# Antibody side chains on a bacterial DUF951 protein

The antibody Fv examined here covers a strand near the C-terminus of a bacterial DUF951 domain-containing protein, the tail that follows it, and nearby strands and loops. This surface mixes charged side chains with small hydrophobic ones. All structures and outcomes here are a model's predictions, plausible but never checked by experiment.

Target sequence: MPALPEISEGDVYRMRRQHPCGGWEWSVFRTGADIGMECLTCKRRVMVDRRRFESRARTLVRTADV

Starting antibody: VH: QVQLVQSGAEVKKPGSSVKVSCKTSGGTFNNNAINWVRQAPGQGPEWMGRVVIKSGKTNYAQKFQGRITITADKSTSTAYMELSSLTSEDTAIYYCARENPKSPSAGLAYWGQGTLVTVSS VL: QSVLTQPPSASGTPGQRVTISCSGSSSNIGLLVVNWYQHLPGTAPKLLMSSDGVRASGVPARFSGSKSGTSASLAISGLRSEDEADYYCASVDRSLKAAVFGGGTKLTVL

Predicted structure:
């Protein structure tokens, strides 16, 4: 059974595609069936389902604990 | 421009403590963390810990648990790192540093000038 | 010792391409971005770029970074004498809950 990556509140991800505001990096503010993420450049918040989040995320940049 | 200005060099005896300050200016003293990194002669940099300035939340490298304290004073935009029970192995240049808050993936973009701490008898 | 492993030295001649490796584990490089720093004696470390190609302001395009699996690489093309410095990789280790650095690579330009 494949293990899904653990996604935690406070994690920061760089996305595969640039946000229209020019930003690339997003913090996770909510987890569950949907993932809440906030653009670090313009502060816009969106909710996406977990599969879409995983397909859009490129690299984990930082965790809540660091 | 973001600037981090540290307190001056210190000479300490074994068993004593040192407290290094890091005053930030330019840009916002916000949810970003101030990180403390040291580099001993002939060695690579060593992350010691961080403090989130707004909340005061800290995280320390396991090696320093029990003898490091990192604090922040929002009113003066200053972070502090105190290291106790010093030995000669703590002789190093101590840096404060922070990320670009919009692009953390670039890493620690802003560094203080460094504070030399020499521990000798 | 250092959580991330780098060769202690590297060398090249002007105009050549050199690479510096950085080896980690599934709890750091395998999960998280890698950053590279240039360090000249008497100065603070200078952020260069990330394994995702995010470059710090003023860093020339001849510096590039990548990662694969649990290893990362910094490449410097068109090597110049001013590139002679110490180079450090860094990441975050999820298990240690800490930022981690390599031991450094001294690059000599012959």
């Amino acid at each position: 059974m494949p293990a899904l990556p653990e996604i935690s509140e406070g994690d920061v991800y760089r996305m595969r595609r640039q946000h229209p505001c020019g930003g690339w990096e997003w913090s996770v503010f909510r987890t569950g069936a949907d993932i809440g993420m906030e653009c670090l450049t313009c502060k816009r918040r969106v909710m996406v389902d977990r599969r879409r989040f995983e397909s859009r995320a490129r690299t984990l940049v930082r965790t809540a604990d660091v | 421009q973001v600037q981090l200005v540290q307190s001056g060099a210190e000479v300490k005896k074994p068993g004593s403590s040192v407290k290094v300050s890091c005053k930030t200016s330019g840009g916002t003293f916000n949810n970003n963390a101030i990180n403390w990194v040291r580099q001993a002669p002939g060695q690579g940099p060593e992350w010691m810990g961080r403090v989130v300035i707004k909340s005061g939340k800290t995280n320390y490298a396991q090696k320093f648990q029990g003898r490091i304290t990192i604090t922040a004073d929002k009113s003066t935009s200053t972070a502090y790192m105190e290291l106790s029970s010093l030995t000669s192995e703590d002789t190093a240049i101590y840096y404060c540093a922070r990320e670009n808050p919009k692009s953390p993936s670039a890493g620690l973009a802003y560094w203080g000038q460094g504070t030399l701490v020499t521990v000798s008898s | 010792q250092s959580v991330l492993t780098q060769p202690p030295s590297a060398s090249g001649t002007p105009g050549q391409r050199v690479t510096i490796s950085c080896s980690g584990s599934s709890s750091n490089i395998g999960l998280l971005v890698v950053n590279w720093y240039q360090h000249l004696p008497g100065t603070a470390p200078k952020l260069l770029m990330s394994s995702d190609g995010v470059r710090a302001s003023g860093v020339p395009a001849r510096f590039s970074g990548s990662k694969s699996g649990t290893s990362a690489s910094l490449a410097i093309s068109g090597l110049r004498s001013e590139d002679e410095a110490d180079y450090y990789c860094a990441s975050v280790d999820r298990s240690l809950k800490a930022a981690v650095f390599g031991g450094g690579t001294k690059l000599t330009v012959l």

Antibody residues carry H: or L: for the heavy or light chain and are numbered sequentially along each chain, while target residues have no prefix. Each variant is compared with the parent, the best design up to that point.

## L:Val33→Glu

Q: L:Val33, in CDR-L1, rests against Thr59 and Val61 and forms a backbone-to-backbone hydrogen bond with Leu60. What does L:Val33→Glu do?

A: The variant is far less likely to bind, by the model, and the starting design remains the parent. No reliable bound arrangement emerges, so there are no new contacts to read. Burying a charge in a snug, largely nonpolar spot is probably costly.

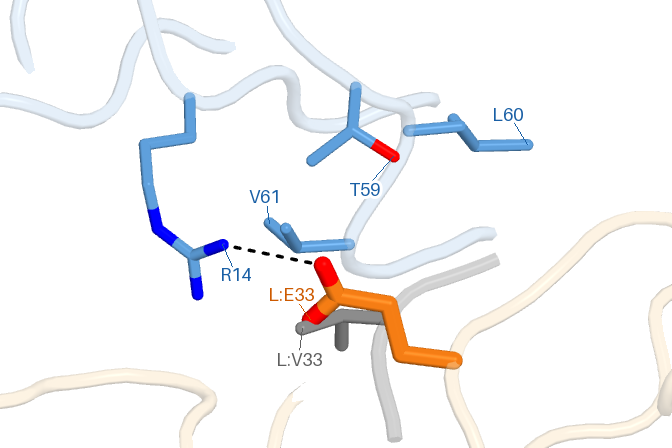
L:Val33→Glu near Arg14, Thr59, Leu60 and Val61, with the old side chain gray, the new one orange and target residues blue. Here and below, any dashes link polar atoms that lie close in one sampled model; only those that persist from model to model count as bonds in the text.

## H:Lys102→His + L:Leu31→Ile + L:Ala99→Lys

Q: H:Lys102 in CDR-H3 lies against Thr41, L:Leu31 in CDR-L1 grazes Leu60, and L:Ala99 in CDR-L3 grazes Val66. How does H:Lys102→His + L:Leu31→Ile + L:Ala99→Lys fare?

A: It scores above the parent and takes its place, with all three swaps carried forward. H:His102 stays on Thr41, L:Ile31 meets Pro5, and L:Lys99 brushes Arg62 and Val66. Elsewhere, H:Lys57 gains a salt bridge to Asp65, H:Arg50 settles against Asp65, and L:Leu32 reaches Val61. H:Arg50 loses its bond to the Ala64 backbone, and L:Lys97 leaves Asp65. A better seating of the target's tail may explain the gain, but no single swap can be credited.

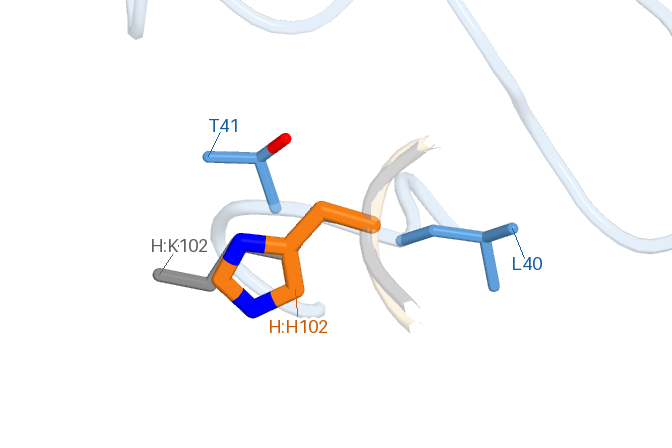
H:Lys102→His beside Leu40 and Thr41.

## H:Arg50→Lys + H:Ser103→Ile + L:Leu32→Tyr

Q: H:Arg50 in CDR-H2 sits near Arg62, touches Asp65 and Val66, and hydrogen-bonds to the Val66 backbone. H:Ser103 in CDR-H3 hydrogen-bonds to Glu25, and L:Leu32 in CDR-L1 covers Leu60, Val61 and Arg62. What follows from H:Arg50→Lys + H:Ser103→Ile + L:Leu32→Tyr?

A: The combination is expected to reduce affinity sharply and is dropped. H:Lys50 bonds to the backbone of Ala64 and Val66 but leaves Asp65, H:Ile103 has no lasting contact, and L:Tyr32 touches Leu60 and Thr63. The salt bridges from H:Lys57 to Asp65 and from L:Asp52 to Arg58 disappear. Lost polar pairings may be the cause, though the blame cannot be divided among the swaps.

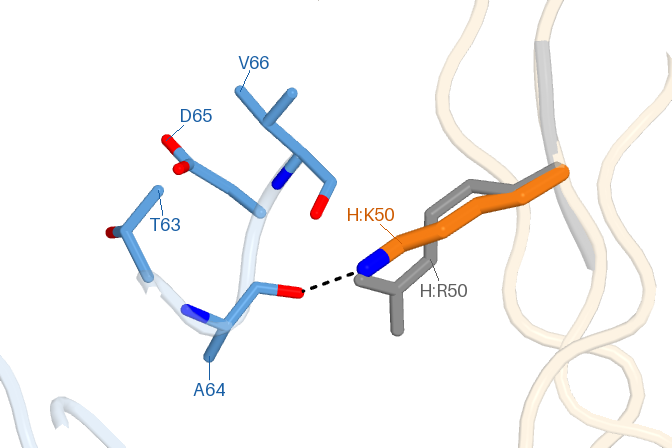
H:Arg50→Lys near Thr63, Ala64, Asp65 and Val66, with the old binder laid onto the new pose.

## L:Lys99→Phe

Q: L:Lys99 makes only glancing contact with Arg62 and Val66. What is the effect of L:Lys99→Phe?

A: The variant scores far below the parent. The ring does lie against Val66, but the contacts around Asp65 rearrange: the H:Lys57 salt bridge and the H:Arg50 contact go, while L:Lys97 returns and H:Asn59 switches to a backbone hydrogen bond. The bulky ring probably displaces the tail, costing more than its own packing earns.

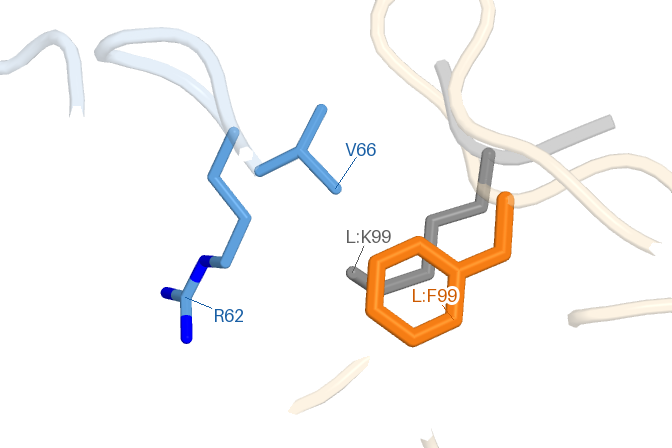
L:Lys99→Phe beside Arg62 and Val66.

## H:Ser103→Asp

Q: The hydroxyl of H:Ser103 hydrogen-bonds to Glu25. How does H:Ser103→Asp compare?

A: By the model, binding becomes much less likely. The aspartate hardly reaches Glu25, H:Pro104 leaves Leu40, and H:Ser105 loses its backbone bond to Glu25. H:Arg50 also loses its bond to Val66. Repulsion between the two carboxylates plausibly unsettles the tip of CDR-H3.

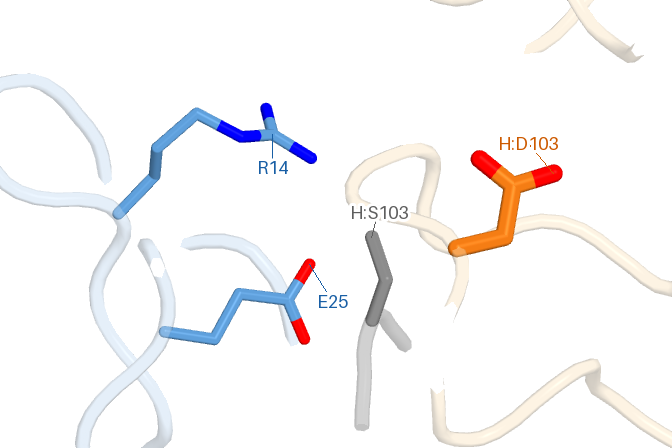
H:Ser103→Asp with Arg14 and Glu25.

## L:Leu32→Ala

Q: L:Leu32 spans Leu60, Val61 and Arg62. What happens with L:Leu32→Ala?

A: This swap is expected to reduce affinity. Alanine reaches only Leu60, and although L:Ile31 gains a backbone bond to Leu60 and L:Val92 meets Arg62, the H:Lys57 salt bridge is lost. A methyl group seems too short to cover this stretch of strand.

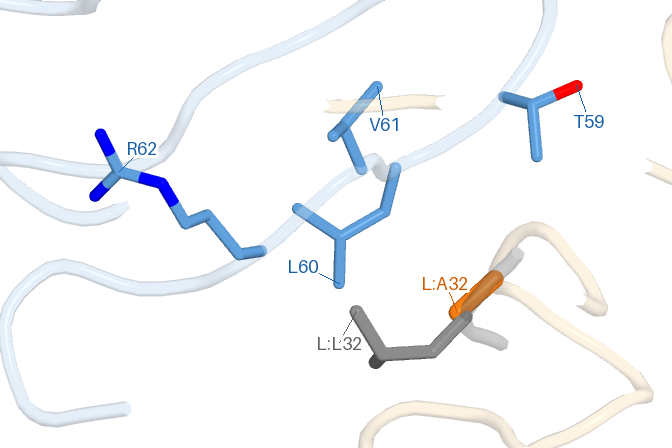
L:Leu32→Ala along Thr59, Leu60, Val61 and Arg62.

## H:Ser105→Gly

Q: H:Ser105 in CDR-H3 hydrogen-bonds to Glu25 through both backbone and side chain, and touches Val61. Where does H:Ser105→Gly leave the design?

A: It is more likely to bind, by the model, and becomes the parent. Glycine keeps only the backbone bond to Glu25, but H:Pro104 now rests on Arg62 and L:Asp52 gains a backbone hydrogen bond with Arg58. Glycine's small size and flexibility may let the loop settle more comfortably, outweighing the lost hydroxyl.

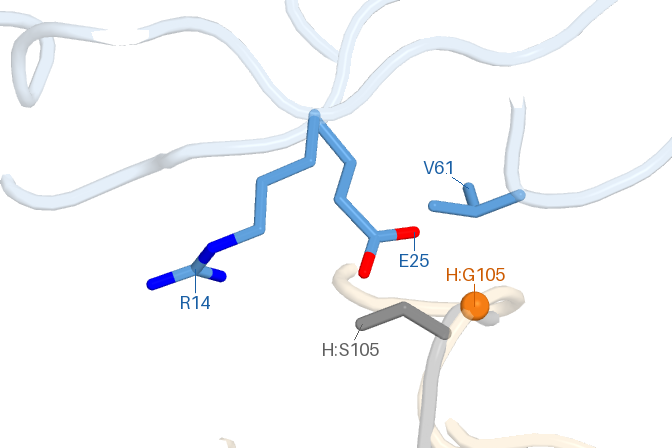
H:Ser105→Gly near Arg14, Glu25 and Val61.

## L:Val92→Leu

Q: L:Val92 in CDR-L3 now nestles against Arg62, Thr63 and Val66. What comes of L:Val92→Leu?

A: The variant scores below the parent. Leucine keeps Arg62 and Val66 but misses Thr63. The framework residue H:Trp47 loses Val66, and H:Glu99 and L:Leu32 no longer press against Arg62. The longer side chain probably crowds its neighbours off the target.

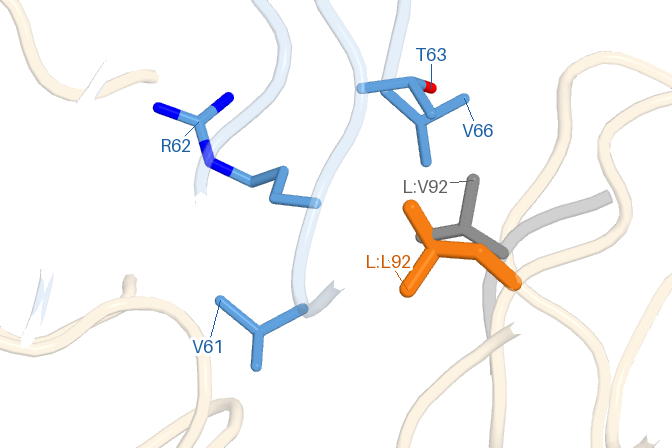
L:Val92→Leu among Val61, Arg62, Thr63 and Val66.

## H:His102→Thr

Q: H:His102 leans on Thr41 in a target loop. Does H:His102→Thr make a difference?

A: It scores about level with the parent, so histidine stays. Threonine touches both Leu40 and Thr41, and H:Pro104 picks up Val12. These added contacts apparently count for little.

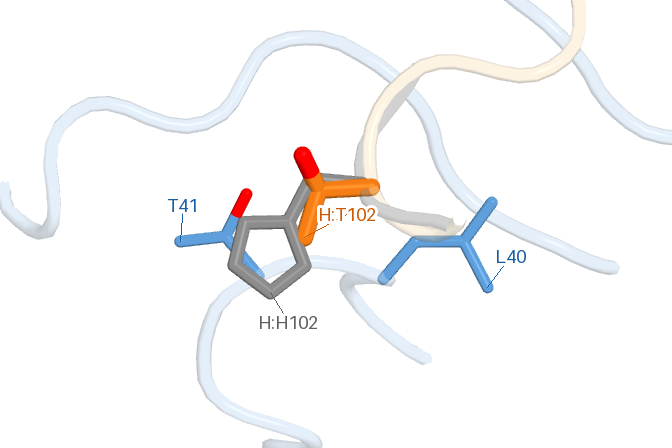
H:His102→Thr beside Leu40 and Thr41.

## H:Arg50→Lys + H:Ser103→Ile + L:Ile31→Val

Q: H:Arg50 holds Asp65 and Val66, H:Ser103 now only skims Glu25, and L:Ile31 touches Pro5. What is the result of H:Arg50→Lys + H:Ser103→Ile + L:Ile31→Val?

A: A large drop in affinity is expected. H:Lys50 again bonds to the Ala64 and Val66 backbone while leaving Asp65, H:Ile103 finds no stable partner, and L:Val31 trades Pro5 for faint contact with Thr59 and Leu60. The H:Lys57 salt bridge and the contact of H:His102 with Thr41 are lost. The two heavy-chain swaps are shared with the earlier large loss, which casts suspicion on them, but neither is tested alone.

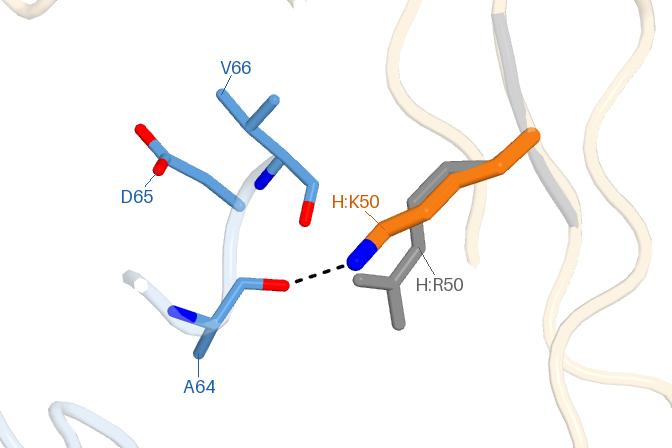
H:Arg50→Lys near Ala64, Asp65 and Val66, with the old binder laid onto the new pose.

## H:His102→Tyr

Q: The imidazole ring of H:His102 touches Thr41. How does H:His102→Tyr fare?

A: Predicted affinity is essentially unchanged, and the parent is kept. Tyrosine rests on Thr41 as histidine does. With threonine also tolerated, this position appears to have room for varied shapes.

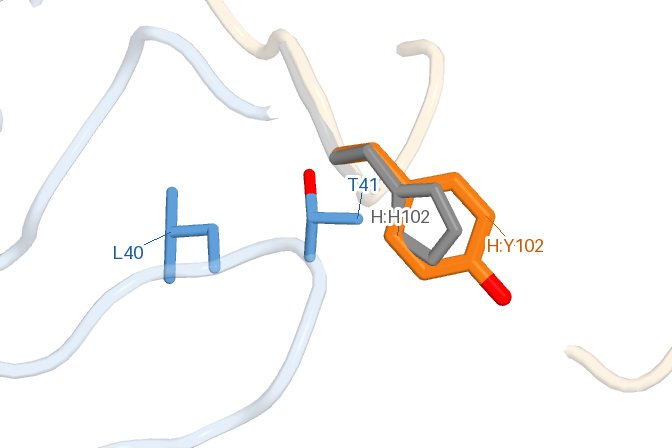
H:His102→Tyr beside Leu40 and Thr41.

## L:Val33→Tyr

Q: L:Val33 fits against Thr59 and Val61 while its backbone pairs with Leu60. What does L:Val33→Tyr bring?

A: The variant falls far below the parent in score. Tyrosine retains only Thr59, giving up Val61 and the backbone pairing, and L:Asp52 loses its backbone bond with Arg58. The ring is probably too large to let the backbones meet. Together with the glutamate result, this suggests a need for a compact nonpolar residue.

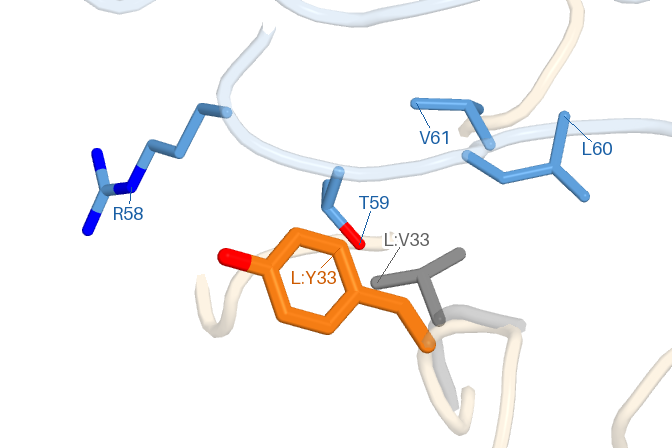
L:Val33→Tyr along Arg58, Thr59, Leu60 and Val61.

## L:Leu32→Phe + L:Val33→Ile + L:Asp52→Asn

Q: L:Leu32 and L:Val33 together cover Thr59 through Arg62. L:Asp52 in CDR-L2 touches Arg14 and Thr59 and hydrogen-bonds with Arg58 and Thr59. What about L:Leu32→Phe + L:Val33→Ile + L:Asp52→Asn?

A: The model makes this variant less likely to bind. L:Phe32 keeps leucine's contacts and adds Thr63, and L:Ile33 keeps all of valine's, but L:Asn52 retains only Arg14. L:Val54 leaves Arg14, and the H:Lys57 salt bridge breaks. The lost bonds at position 52 are a plausible cause, although the larger CDR-L1 side chains may contribute.

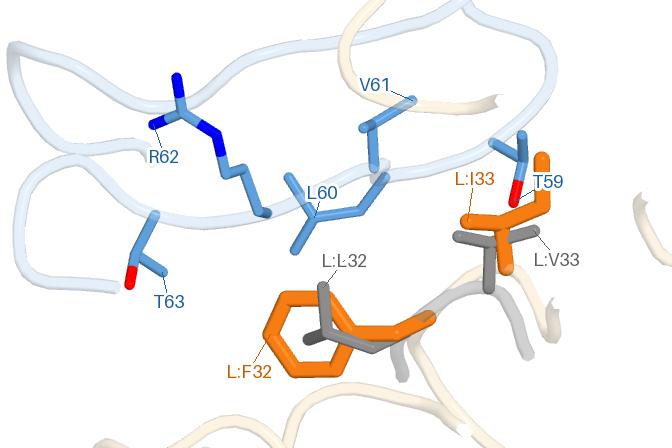
L:Leu32→Phe and L:Val33→Ile along Thr59, Leu60, Val61, Arg62 and Thr63.

## L:Asp52→Gly

Q: L:Asp52 sits among Arg14, Arg58 and Thr59, hydrogen-bonding with the latter two. What does L:Asp52→Gly do?

A: The swap scores below the parent. Glycine holds no consistent contact, L:Val33 loses Thr59 and its backbone pairing with Leu60, and L:Val54 leaves Arg14. The carboxylate suits this arginine-rich patch and seems to steady the neighbouring contacts, a reading that also fits the asparagine variant.

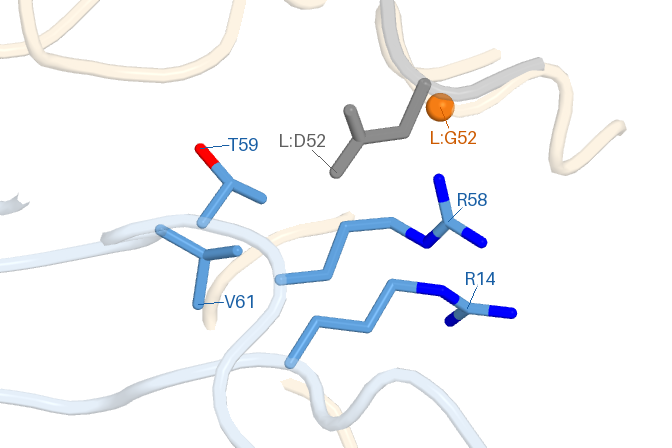
L:Asp52→Gly near Arg14, Arg58, Thr59 and Val61.

## L:Val54→Asp

Q: L:Val54 in CDR-L2 lies against Arg14. How does L:Val54→Asp turn out?

A: It is expected to reduce affinity and is not kept. The aspartate forms a salt bridge with Arg14, but L:Asp52 loses its backbone bond with Arg58. A second negative charge so near L:Asp52 may disturb the loop, and a salt bridge may not repay the loss of valine's packing.

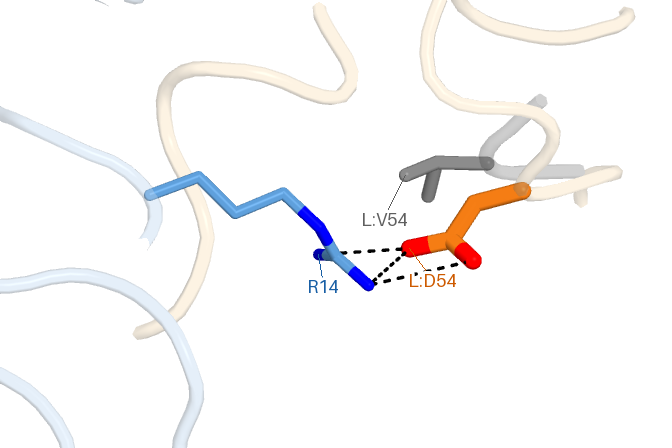
L:Val54→Asp beside Arg14.

## The resulting design

The best design carries H:Lys102→His + H:Ser105→Gly + L:Leu31→Ile + L:Ala99→Lys. It scores far above the start, and its interface is modelled with confidence.

Final antibody: VH: QVQLVQSGAEVKKPGSSVKVSCKTSGGTFNNNAINWVRQAPGQGPEWMGRVVIKSGKTNYAQKFQGRITITADKSTSTAYMELSSLTSEDTAIYYCARENPHSPGAGLAYWGQGTLVTVSS VL: QSVLTQPPSASGTPGQRVTISCSGSSSNIGILVVNWYQHLPGTAPKLLMSSDGVRASGVPARFSGSKSGTSASLAISGLRSEDEADYYCASVDRSLKAKVFGGGTKLTVL

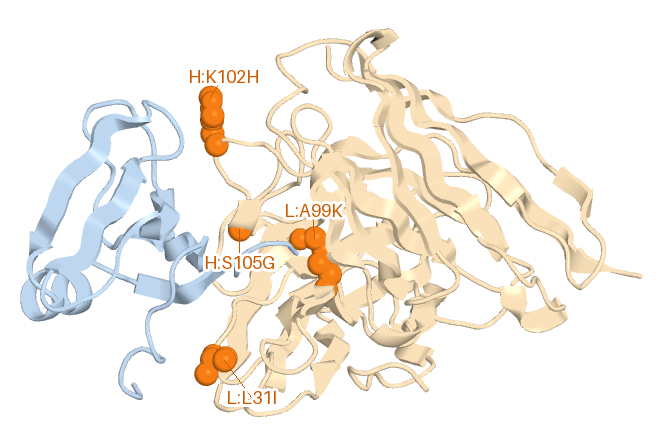
The whole final complex, with the target pale blue, the binder pale orange and the side chains that differ from the start as orange spheres.

## What this target wants from a binder

The predictions favor a close fit along the strand from Arg58 to Arg62. That means a compact nonpolar L:Val33 whose backbone pairs with Leu60, a leucine-sized side chain at L:32, and aspartate at L:52 beside Arg58 and Thr59, with valine at L:54 against Arg14. The salt bridges from H:Glu99 to Arg62 and from L:Arg94 to Asp11 persist in the final model, though neither is tested directly.

At the tail, they favor H:Arg50 and H:Lys57 around Asp65, valine over leucine at L:92, and lysine over phenylalanine at L:99. Facing Glu25, the preferred residues are serine at H:103 and glycine at H:105, while H:102 accepts histidine, threonine or tyrosine about equally.

The model disfavors charge or a large ring at L:33, extra bulk near Val66, an acid facing Glu25, and removal of the acid at L:52. A new contact or salt bridge is a poor trade when it loosens those already holding the strand and tail.